The target is the large ribosomal subunit protein eL27y of Arabidopsis thaliana. Its binding site combines largely hydrophobic strand residues with loops bearing polar, charged and aromatic side chains.

Target sequence: MVKFLKQNKAVILLQGRYAGKKAVIIKSFDDGTSDRRYGHCLVAGLKKYPSKVIRKDSAKKTAKKSRVKCFIKLVNYQHLMPTRYTLDVDLKEVATLDALKSKDKKVTALKEAKAKLEERFKTGKNRWFFTKLRF

Starting antibody Fv: VH: EVQLVQSGAEVKKPGSSVKVSCKASGGSFSRSIFSWVRQAPGQGLEWMGVIYTFVGITNYAQKFQGRVTITADESTSTAYMELSSLRSEDTAVYYCARSEATKSYVYSWGQGTLVTVSS VL: NFMLTQPHSVSESPGKTVTISCTRSSGSIPGLDVQWYQQRPGSAPTTVIYEDSKRPSGVPDRFSGSIDSSSNSASLTISGLKTEDEADYYCQSYDIPVRETVFGGGTKLTVL

Predicted starting complex, target first:
């Protein structure tokens, strides 16, 4: 097992549609799987980041600003950068290999992952993860 | 068409530094990945490092860690590689190479910049 | 850390087929993407194969890449050799734990 690519490690994607986006490792496959011979991870990440929330905001405005959009995908180890950060949101039951097998299962998994990530953002924890990278 | 045009050849004394530029034209600079690769006379290719412009992340070969700095300037569409504490062994042609986050291969190489280190 | 070992030189006649090997010294090559570059004398390299076997637009289909798990190697195969194929060829892959790119030592292809 590659030490830096374990469950709950926050990573940055370096390639593909979501290059530059932050994600968290759900499960690692150091020896590959039957259909992917290389080291890879199942990750859940932010397609769209939440907005900054301030104390003056109404409950309605806070809820709107706290919305995210997320993705779940398999990523080759070569295409991700581990960070020093972690995100201990329990996504194992939601983001599974089985969830990626059909459109319906994936839509359900994304809705649940979205809900869990929005709940974590609202606590104010893990602020680095919910802030998009600047270049 | 994407082109990479590098700065001209340089002659340097040992102990000094060199900064090679690599100006990109065409394509989207903001999603670019620039690698620097050198080739000593009669030798093979040697990877020095990379910058992912869209996140500002750099990785350097351990051999050059502490001596190399790779940067990018989106406003001028230019990538840079600076190598310090030059030695005669650093005499080489220095190449920049470009890929993009959505293309998984290097699709453009600069023409190369000869850096000669001699007293 | 590992090395990618290539033969120093290979030669073959025009119209024939040549295969250039790239052997990983430790760890498994099938778990990594392999690129191949062509460098003609006095020129910058160009990509001829990426992701083990894919060709960039404009590269002739007589260039092919493959992975051989039993010998822990990648191969570049050039069929229908032309004199313009005379060049140095480099394989390249990744050392994931240290986040480094690794080149093979290069192979000089002579077309006689």
């Amino acid at each position: 097992m590659v030490k830096f690519l374990k469950q709950n490690k926050a990573v940055i994607l370096l390639q593909g549609r979501y290059a530059g986006k932050k994600a968290v490792i759900i499960k690692s496959f150091d020896d590959g799987t039957s259909d992917r011979r290389y080291g890879h991870c199942l990750v859940a990440g932010l397609k769209k980041y939440p907005s900054k929330v301030i104390r003056k905001d109404s409950a309605k405005k806070t809820a709107k600003k706290s919305r995210v959009k997320c993705f779940i995908k398999l990523v080759n180890y070569q295409h991700l950068m581990p960070t020093r950060y972690t995100l201990d949101v329990d996504l194992k039951e939601v983001a599974t290999l089985d969830a990626l097998k059909s459109k319906d299962k994936k839509v359900t998994a994304l809705k649940e992952a979205k809900a869990k990530l929005e709940e974590r953002f609202k606590t104010g924890k893990n602020r680095w993860f919910f802030t998009k990278l600047r270049f | 068409e994407v082109q990479l045009v590098q700065s001209g050849a340089e002659v340097k004394k040992p102990g000094s530094s060199v900064k090679v530029s690599c100006k990109a034209s065409g394509g989207s600079f903001s999603r670019s990945i620039f690698s620097w690769v050198r080739q000593a006379p009669g030798q093979g290719l040697e990877w020095m490092g990379v910058i992912y412009t869209f996140v500002g992340i750099t990785n350097y070969a351990q051999k050059f860690q502490g001596r190399v700095t790779i940067t990018a300037d989106e406003s001028t569409s230019t990538a840079y590689m600076e190598l310090s504490s030059l030695r005669s062994e650093d005499t080489a042609v220095y190449y920049c190479a470009r890929s993009e986050a959505t293309k998984s291969y290097v699709y453009s190489w600069g023409q190369g910049t000869l850096v000669t280190v001699s007293s | 850390n590992f090395m990618l070992t290539q033969p120093h030189s290979v030669s073959e006649s025009p119209g024939k087929t040549v295969t250039i090997s790239c052997t990983r010294s430790s760890g498994s090559i099938p778990g990594l993407d392999v690129q191949w570059y062509q460098q003609r004398p006095g020129s910058a390299p160009t990509t001829v194969i990426y992701e083990d076997s894919k060709r960039p637009s404009g590269v002739p289909d007589r260039f092919s890449g493959s992975i051989d798990s039993s010998s822990n190697s990648a191969s570049l195969t050039i069929s229908g050799l032309k004199t313009e194929d005379e060049a140095d060829y480099y394989c390249q892959s990744y050392d994931i734990p240290v986040r480094e790119t690794v080149f093979g030592g290069g192979t000089k292809l002579t077309v006689l």

Binder residues are marked HC (heavy chain) or LC (light chain) and numbered sequentially along each chain; unmarked residues are the target's. All structures and outcomes here are computed predictions of the interface, not measurements. Each mutant is built on and compared with the incumbent, the best design so far.

## Mutant 1

Problem: HC K103 makes a backbone hydrogen bond to Q15, LC G31 grazes R37–G39, and LC P97 grazes F4. Is predicted binding gained or reduced with HC K103P, LC G31R and LC P97S?

Solution: Reduced. LC R31 salt-bridges D31, but the Q15 bond disappears and the pose shifts. Proline may distort CDR-H3.

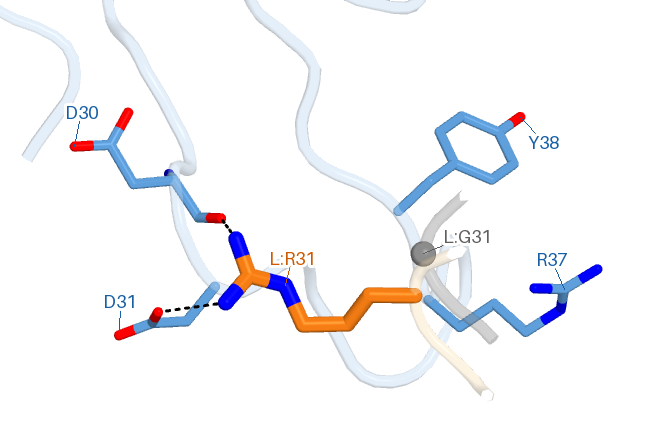
LC G31R near D30, D31 and R37, with the old side chain gray, the new orange and target residues blue. Dashes in these pictures mark polar contacts in a single prediction; some don't hold up in repeat predictions, and the text doesn't count them.

## Mutant 2

Problem: HC T53 lacks steady contact, HC I57 rests on I12 and M81, and LC I96 on Y77 and Q78. Is predicted binding lost with HC T53L, HC I57L and LC I96G?

Solution: Yes, it declines. HC L57 keeps only M81, and LC G96 loses both partners, probably because glycine has no side chain to pack.

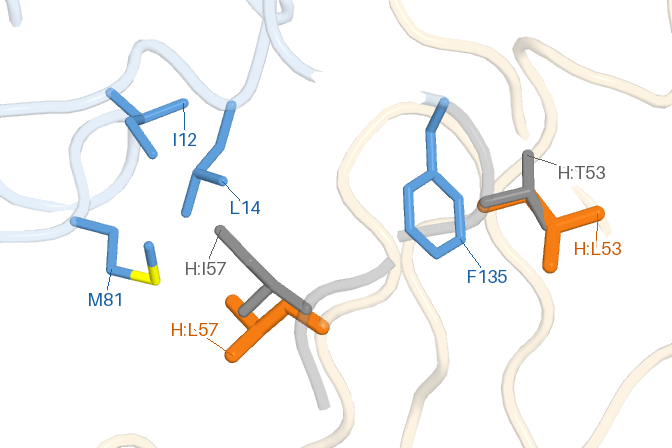
HC I57L and HC T53L near I12, M81 and F135.

## Mutant 3

Problem: LC D33 hydrogen-bonds Q78, LC P97 grazes F4, and LC R99 touches M81 and bonds the L80 backbone. What do LC D33Y, LC P97S and LC R99Y do to predicted affinity?

Solution: They raise it, and all three carry forward. LC Y99 lies against F4, L80, M81 and P82 and hydrogen-bonds the Y77 and L80 backbones. A hydroxyl-tipped ring plausibly suits this hydrophobic patch, though its contribution is not isolated.

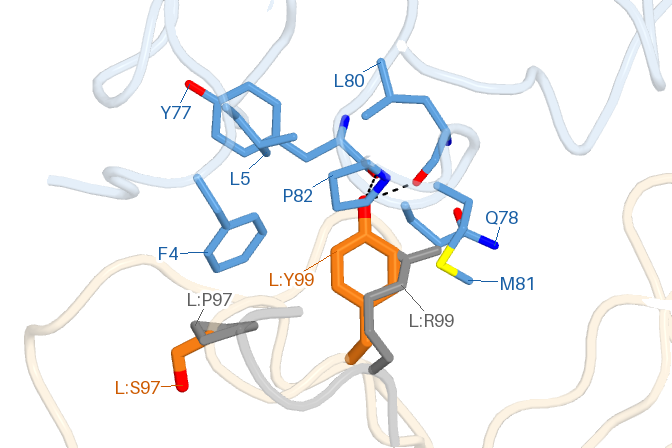
LC R99Y and LC P97S near F4, Y77 and L80–P82.

## Mutant 4

Problem: HC I57 contacts I12 and M81, while HC K103 and HC S104 skim Q15. Do HC I57W, HC K103Y and HC S104Q reduce predicted affinity?

Solution: No, they leave it about as is, and the incumbent stays. HC W57 contacts L14 and M81, and HC Q104 bonds the L14 backbone, perhaps offsetting a lost salt bridge between LC D52 and R37.

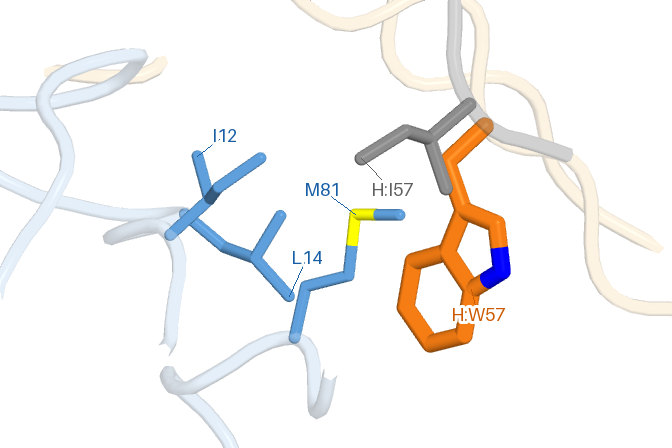
HC I57W near I12, L14 and M81.

## Mutant 5

Problem: HC R31 grazes G16, R17 and A19, HC V55 rests on G20 and L133, and LC G31 skims Y38. Is predicted binding gained or reduced with HC R31L, HC V55Y and LC G31I?

Solution: Greatly reduced. No reliable bound structure emerges, so contacts cannot explain the result.

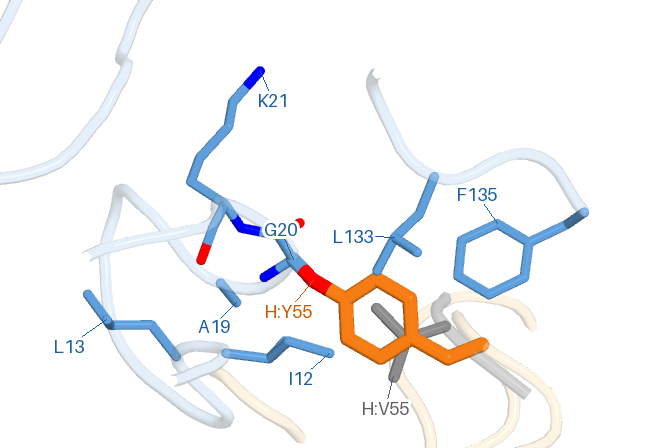
HC V55Y near G20, L133 and F135.

## Mutant 6

Problem: HC Y52 contacts L14, HC A101 shares a backbone hydrogen bond with G16, and LC I29 has no steady partner. Is predicted binding lost with HC Y52L, HC A101T and LC I29R?

Solution: Yes, it declines. Both contacts survive and HC T101 adds A19, so the cost may lie in light-chain contacts lost at F4, R37 and Q78.

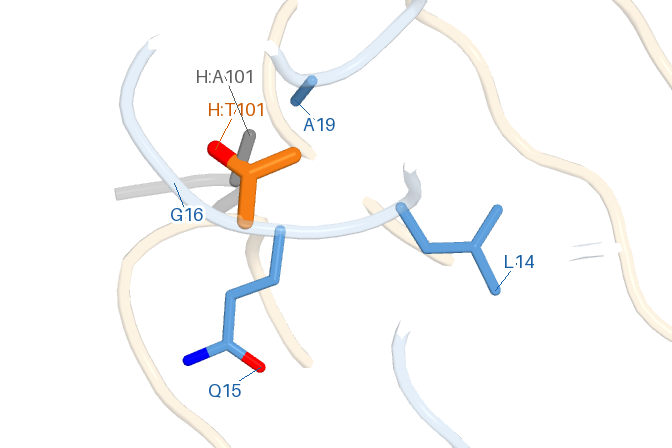
HC A101T near G16 and A19.

## Mutant 7

Problem: HC F54 covers L14, A19 and G20, HC G56 grazes F135, and LC Y99 occupies the patch around M81. What do HC F54I, HC G56L and LC Y99W do to predicted affinity?

Solution: They lower it sharply. HC L56 meets F135, but HC I54 loses L14, and LC W99 loses F4 and both hydrogen bonds. Shape seems to matter beyond hydrophobicity.

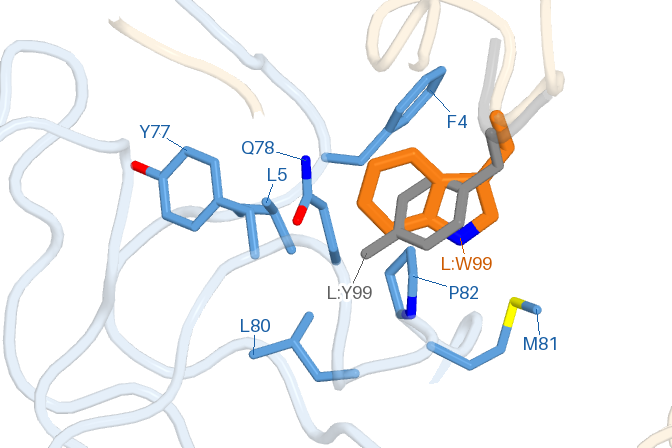
LC Y99W near F4, Y77 and L80–P82.

## Mutant 8

Problem: HC T53, HC S104 and LC G31 lightly touch F135, Q15 and Y38, respectively. Do HC T53S, HC S104H and LC G31M reduce predicted affinity?

Solution: Yes, greatly. LC M31 gains contacts with D31 and R37–G39, while HC V55 leaves G20 and LC Y99 leaves F4. These changes hardly explain so large a drop.

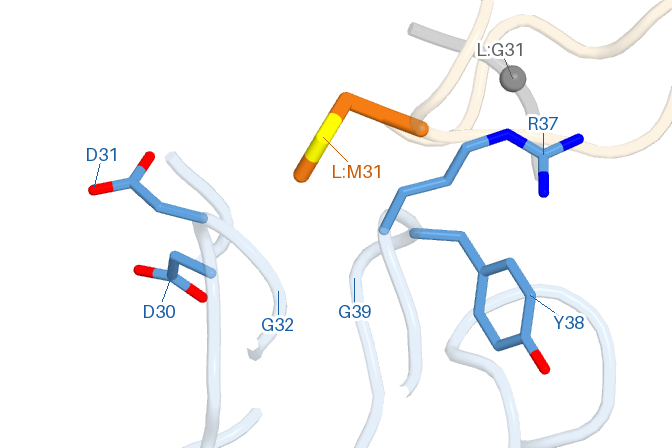
LC G31M near D31 and R37–G39, with the old binder overlaid on the new pose.

## Mutant 9

Problem: HC V55 contacts G20 and L133, LC V98 lacks steady contact, and LC Y99 engages F4, Y77 and L80–P82. Is predicted binding gained or reduced with HC V55I, LC V98G and LC Y99K?

Solution: Greatly reduced. HC I55 adds I12 and F135, but LC K99 retains only F4. Lysine probably fills the patch poorly, and glycine may loosen the loop.

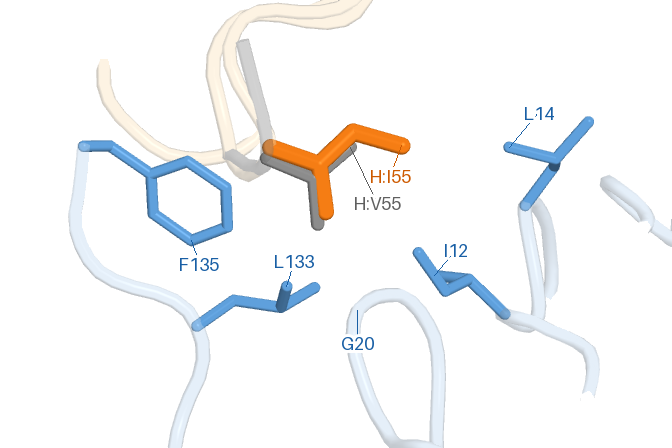
HC V55I near I12, G20, L133 and F135.

## Mutant 10

Problem: HC Y52 contacts L14, HC G56 skims F135, and LC D52 salt-bridges R37. Is predicted binding lost with HC Y52L, HC G56Y and LC D52M?

Solution: Yes, it declines steeply. HC L52 adds M81, HC Y56 meets R134 and F135, and LC M52 meets Y38. This packing apparently cannot make up for losses that include the salt bridge and the hold of HC F54 on L14.

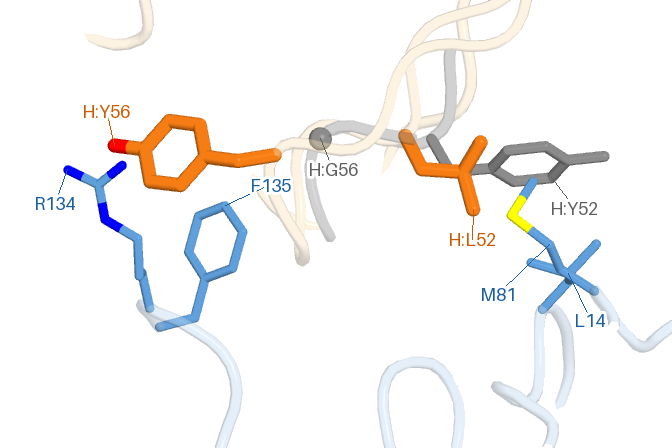
HC Y52L and HC G56Y near L14, M81, R134 and F135.

## Mutant 11

Problem: HC V55 contacts G20 and L133, LC I29 lacks steady contact, and LC Y99 occupies the M81 patch. What do HC V55M, LC I29F and LC Y99E do to predicted affinity?

Solution: They lower it sharply. The antibody docks differently, with LC E99 salt-bridging the target's K103. The hydrophobic patch likely disfavors a carboxylate.

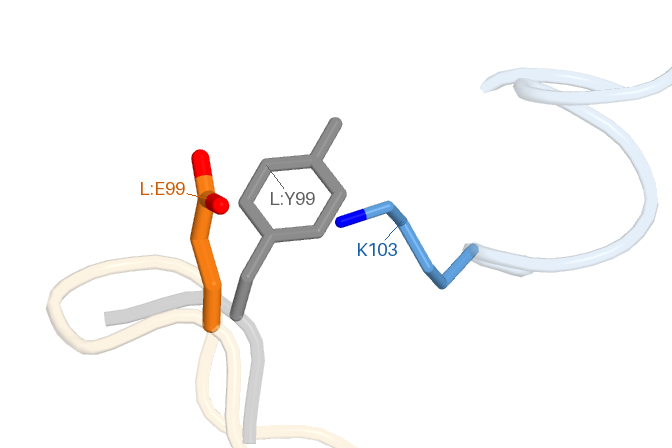
LC Y99E near target K103, with the old binder overlaid on the new pose.

## Mutant 12

Problem: HC Y52 contacts L14, and HC K103 grazes Q15. Do HC Y52F and HC K103G reduce predicted affinity?

Solution: No, it holds about steady, and the incumbent stays. HC F52 keeps L14, and the HC G103 backbone bonds Q15. The hydroxyl and the lysine side chain both appear dispensable.

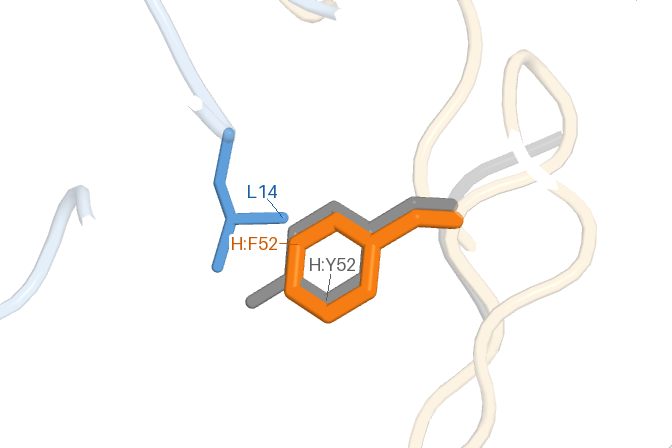
HC Y52F near L14.

## Mutant 13

Problem: HC R31 skims G16, R17 and A19, HC Y52 contacts L14, and LC D52 pairs with R37. Is predicted binding gained or reduced with HC R31I, HC Y52F and LC D52E?

Solution: Reduced. HC F52 keeps L14, but HC I31 and LC E52 lack steady partners. The salt bridge may depend on side-chain length as well as charge.

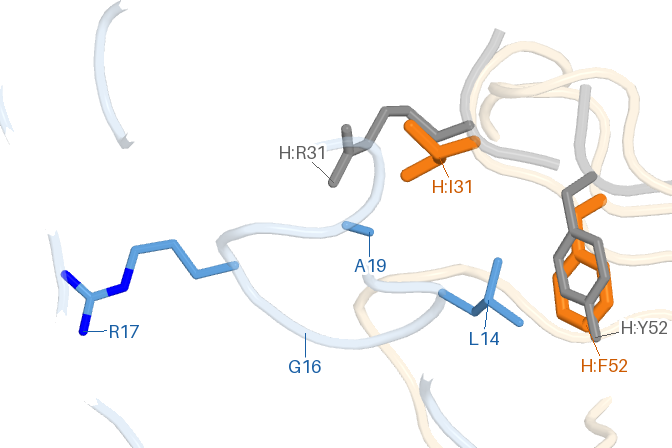
HC R31I and HC Y52F near L14, G16, R17 and A19.

## Mutant 14

Problem: HC Y52 contacts L14, and HC T102 grazes G16. Is predicted binding lost with HC Y52I and HC T102E?

Solution: Yes, it declines. HC I52 keeps L14 and HC E102 skims Q15, but CDR-L3 loses contacts at F4 and Q78. Removing the ring may alter how the antibody sits, though glutamate could also contribute.

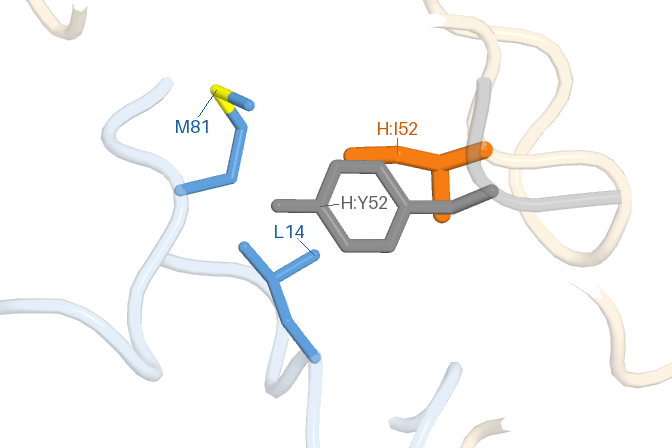
HC Y52I near L14 and M81.

## Mutant 15

Problem: HC V55 contacts G20 and L133, HC I57 contacts I12 and M81, and LC P30 rests on Y38. What do HC V55I, HC I57L and LC P30I do to predicted affinity?

Solution: Nothing meaningful; the incumbent stays. HC I55 adds I12 and F135 and LC I30 engages R37, while HC L57 loses I12 and LC Y99 its L80 bond. Gains and losses seem to cancel.

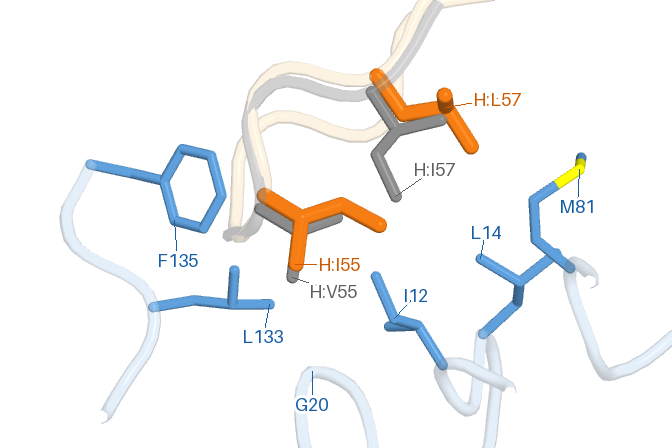
HC V55I and HC I57L near I12, M81 and F135.

## Mutant 16

Problem: LC G31 grazes Y38, LC Y99 occupies the M81 patch, and LC T101 lacks steady contact. Do LC G31R, LC Y99R and LC T101W reduce predicted affinity?

Solution: No, they raise it slightly, and all three carry forward. LC R31 hydrogen-bonds the D31, R37 and G39 backbones, and LC W101 skims Q78. These gains may outweigh the smaller footprint of the restored LC R99, which contacts F4 and P82.

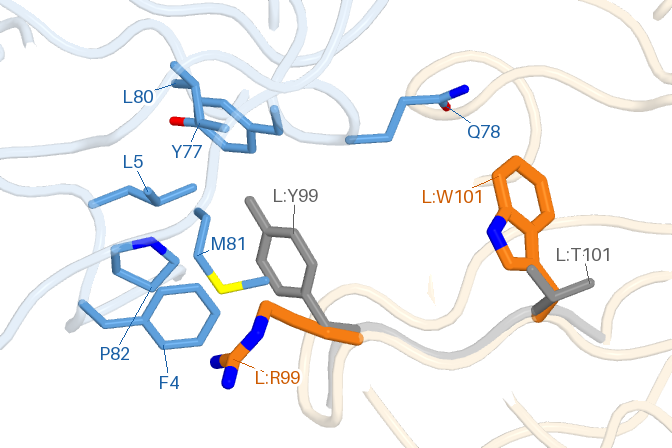
LC Y99R and LC T101W near F4, Q78 and P82.

## Mutant 17

Problem: HC E100 makes a backbone hydrogen bond to Q15, and LC L32 grazes Y38 and Q78. Is predicted binding gained or reduced with HC E100D and LC L32G?

Solution: Gained, and both carry forward. HC D100 keeps the bond, LC G32 has no steady partner, and HC R31 bonds the G16 backbone. Smaller side chains may let the loops settle, but the contacts explain little.

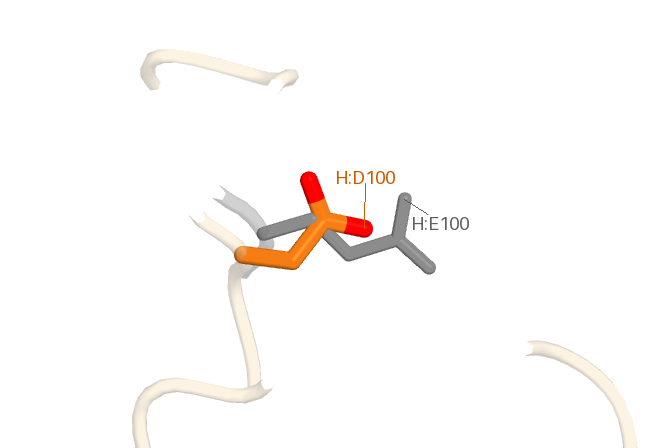
HC E100D, with no target residue close enough to draw.

## Mutant 18

Problem: HC S28 lacks steady contact, LC P30 rests on R37, and LC I96 on Y77. Is predicted binding lost with HC S28T, LC P30I and LC I96G?

Solution: Yes, it declines steeply. LC I30 only grazes R37 and Y38, LC G96 loses Y77, and the LC D52 salt bridge breaks. As in mutant 2, glycine probably removes useful packing.

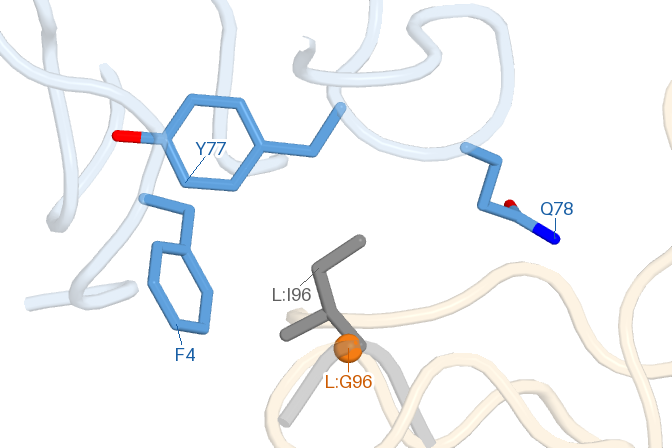
LC I96G near F4, Y77 and Q78.

## The final design

Mutant 17 is the best overall, predicted to bind far better than the start. It carries HC E100D, LC G31R, LC L32G, LC D33Y, LC P97S and LC T101W.

Final sequence: VH: EVQLVQSGAEVKKPGSSVKVSCKASGGSFSRSIFSWVRQAPGQGLEWMGVIYTFVGITNYAQKFQGRVTITADESTSTAYMELSSLRSEDTAVYYCARSDATKSYVYSWGQGTLVTVSS VL: NFMLTQPHSVSESPGKTVTISCTRSSGSIPRGYVQWYQQRPGSAPTTVIYEDSKRPSGVPDRFSGSIDSSSNSASLTISGLKTEDEADYYCQSYDISVREWVFGGGTKLTVL

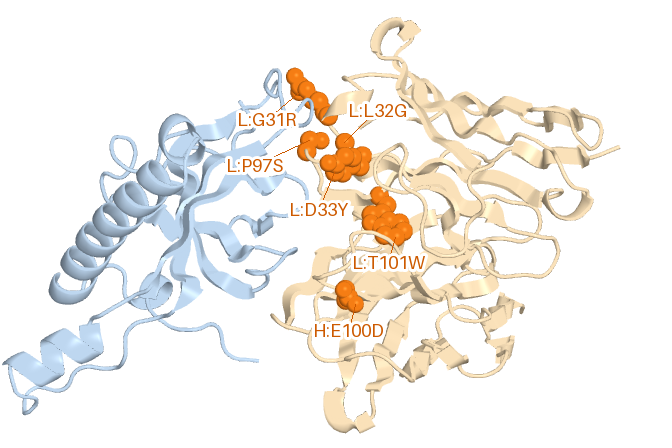
The final complex, with the target pale blue, the binder pale orange and side chains that differ from the start as orange spheres.

Because mutations come in groups, preferences at single positions are inferences. On the heavy chain, the predictions favor aromatic rings at HC 52 and HC 54 against L14, a branched aliphatic residue at HC 55, and a hydrophobic one at HC 57 against M81. The CDR-H3 backbone holds Q15 and G16, helped by HC R31.

On the light chain, they favor complementary charges, LC R31 for D31 and LC D52 for R37, although LC G31R also appears in a losing mutant. LC Y33, LC Y94 and LC I96 supply packing against Y38, Q78 and Y77, and tyrosine or arginine suits LC 99 beside L80–P82.

The predictions disfavor designs with leucine or isoleucine at HC 52, proline at HC 103, a replacement for LC D52, glycine at LC 96, or tryptophan, lysine or glutamate at LC 99.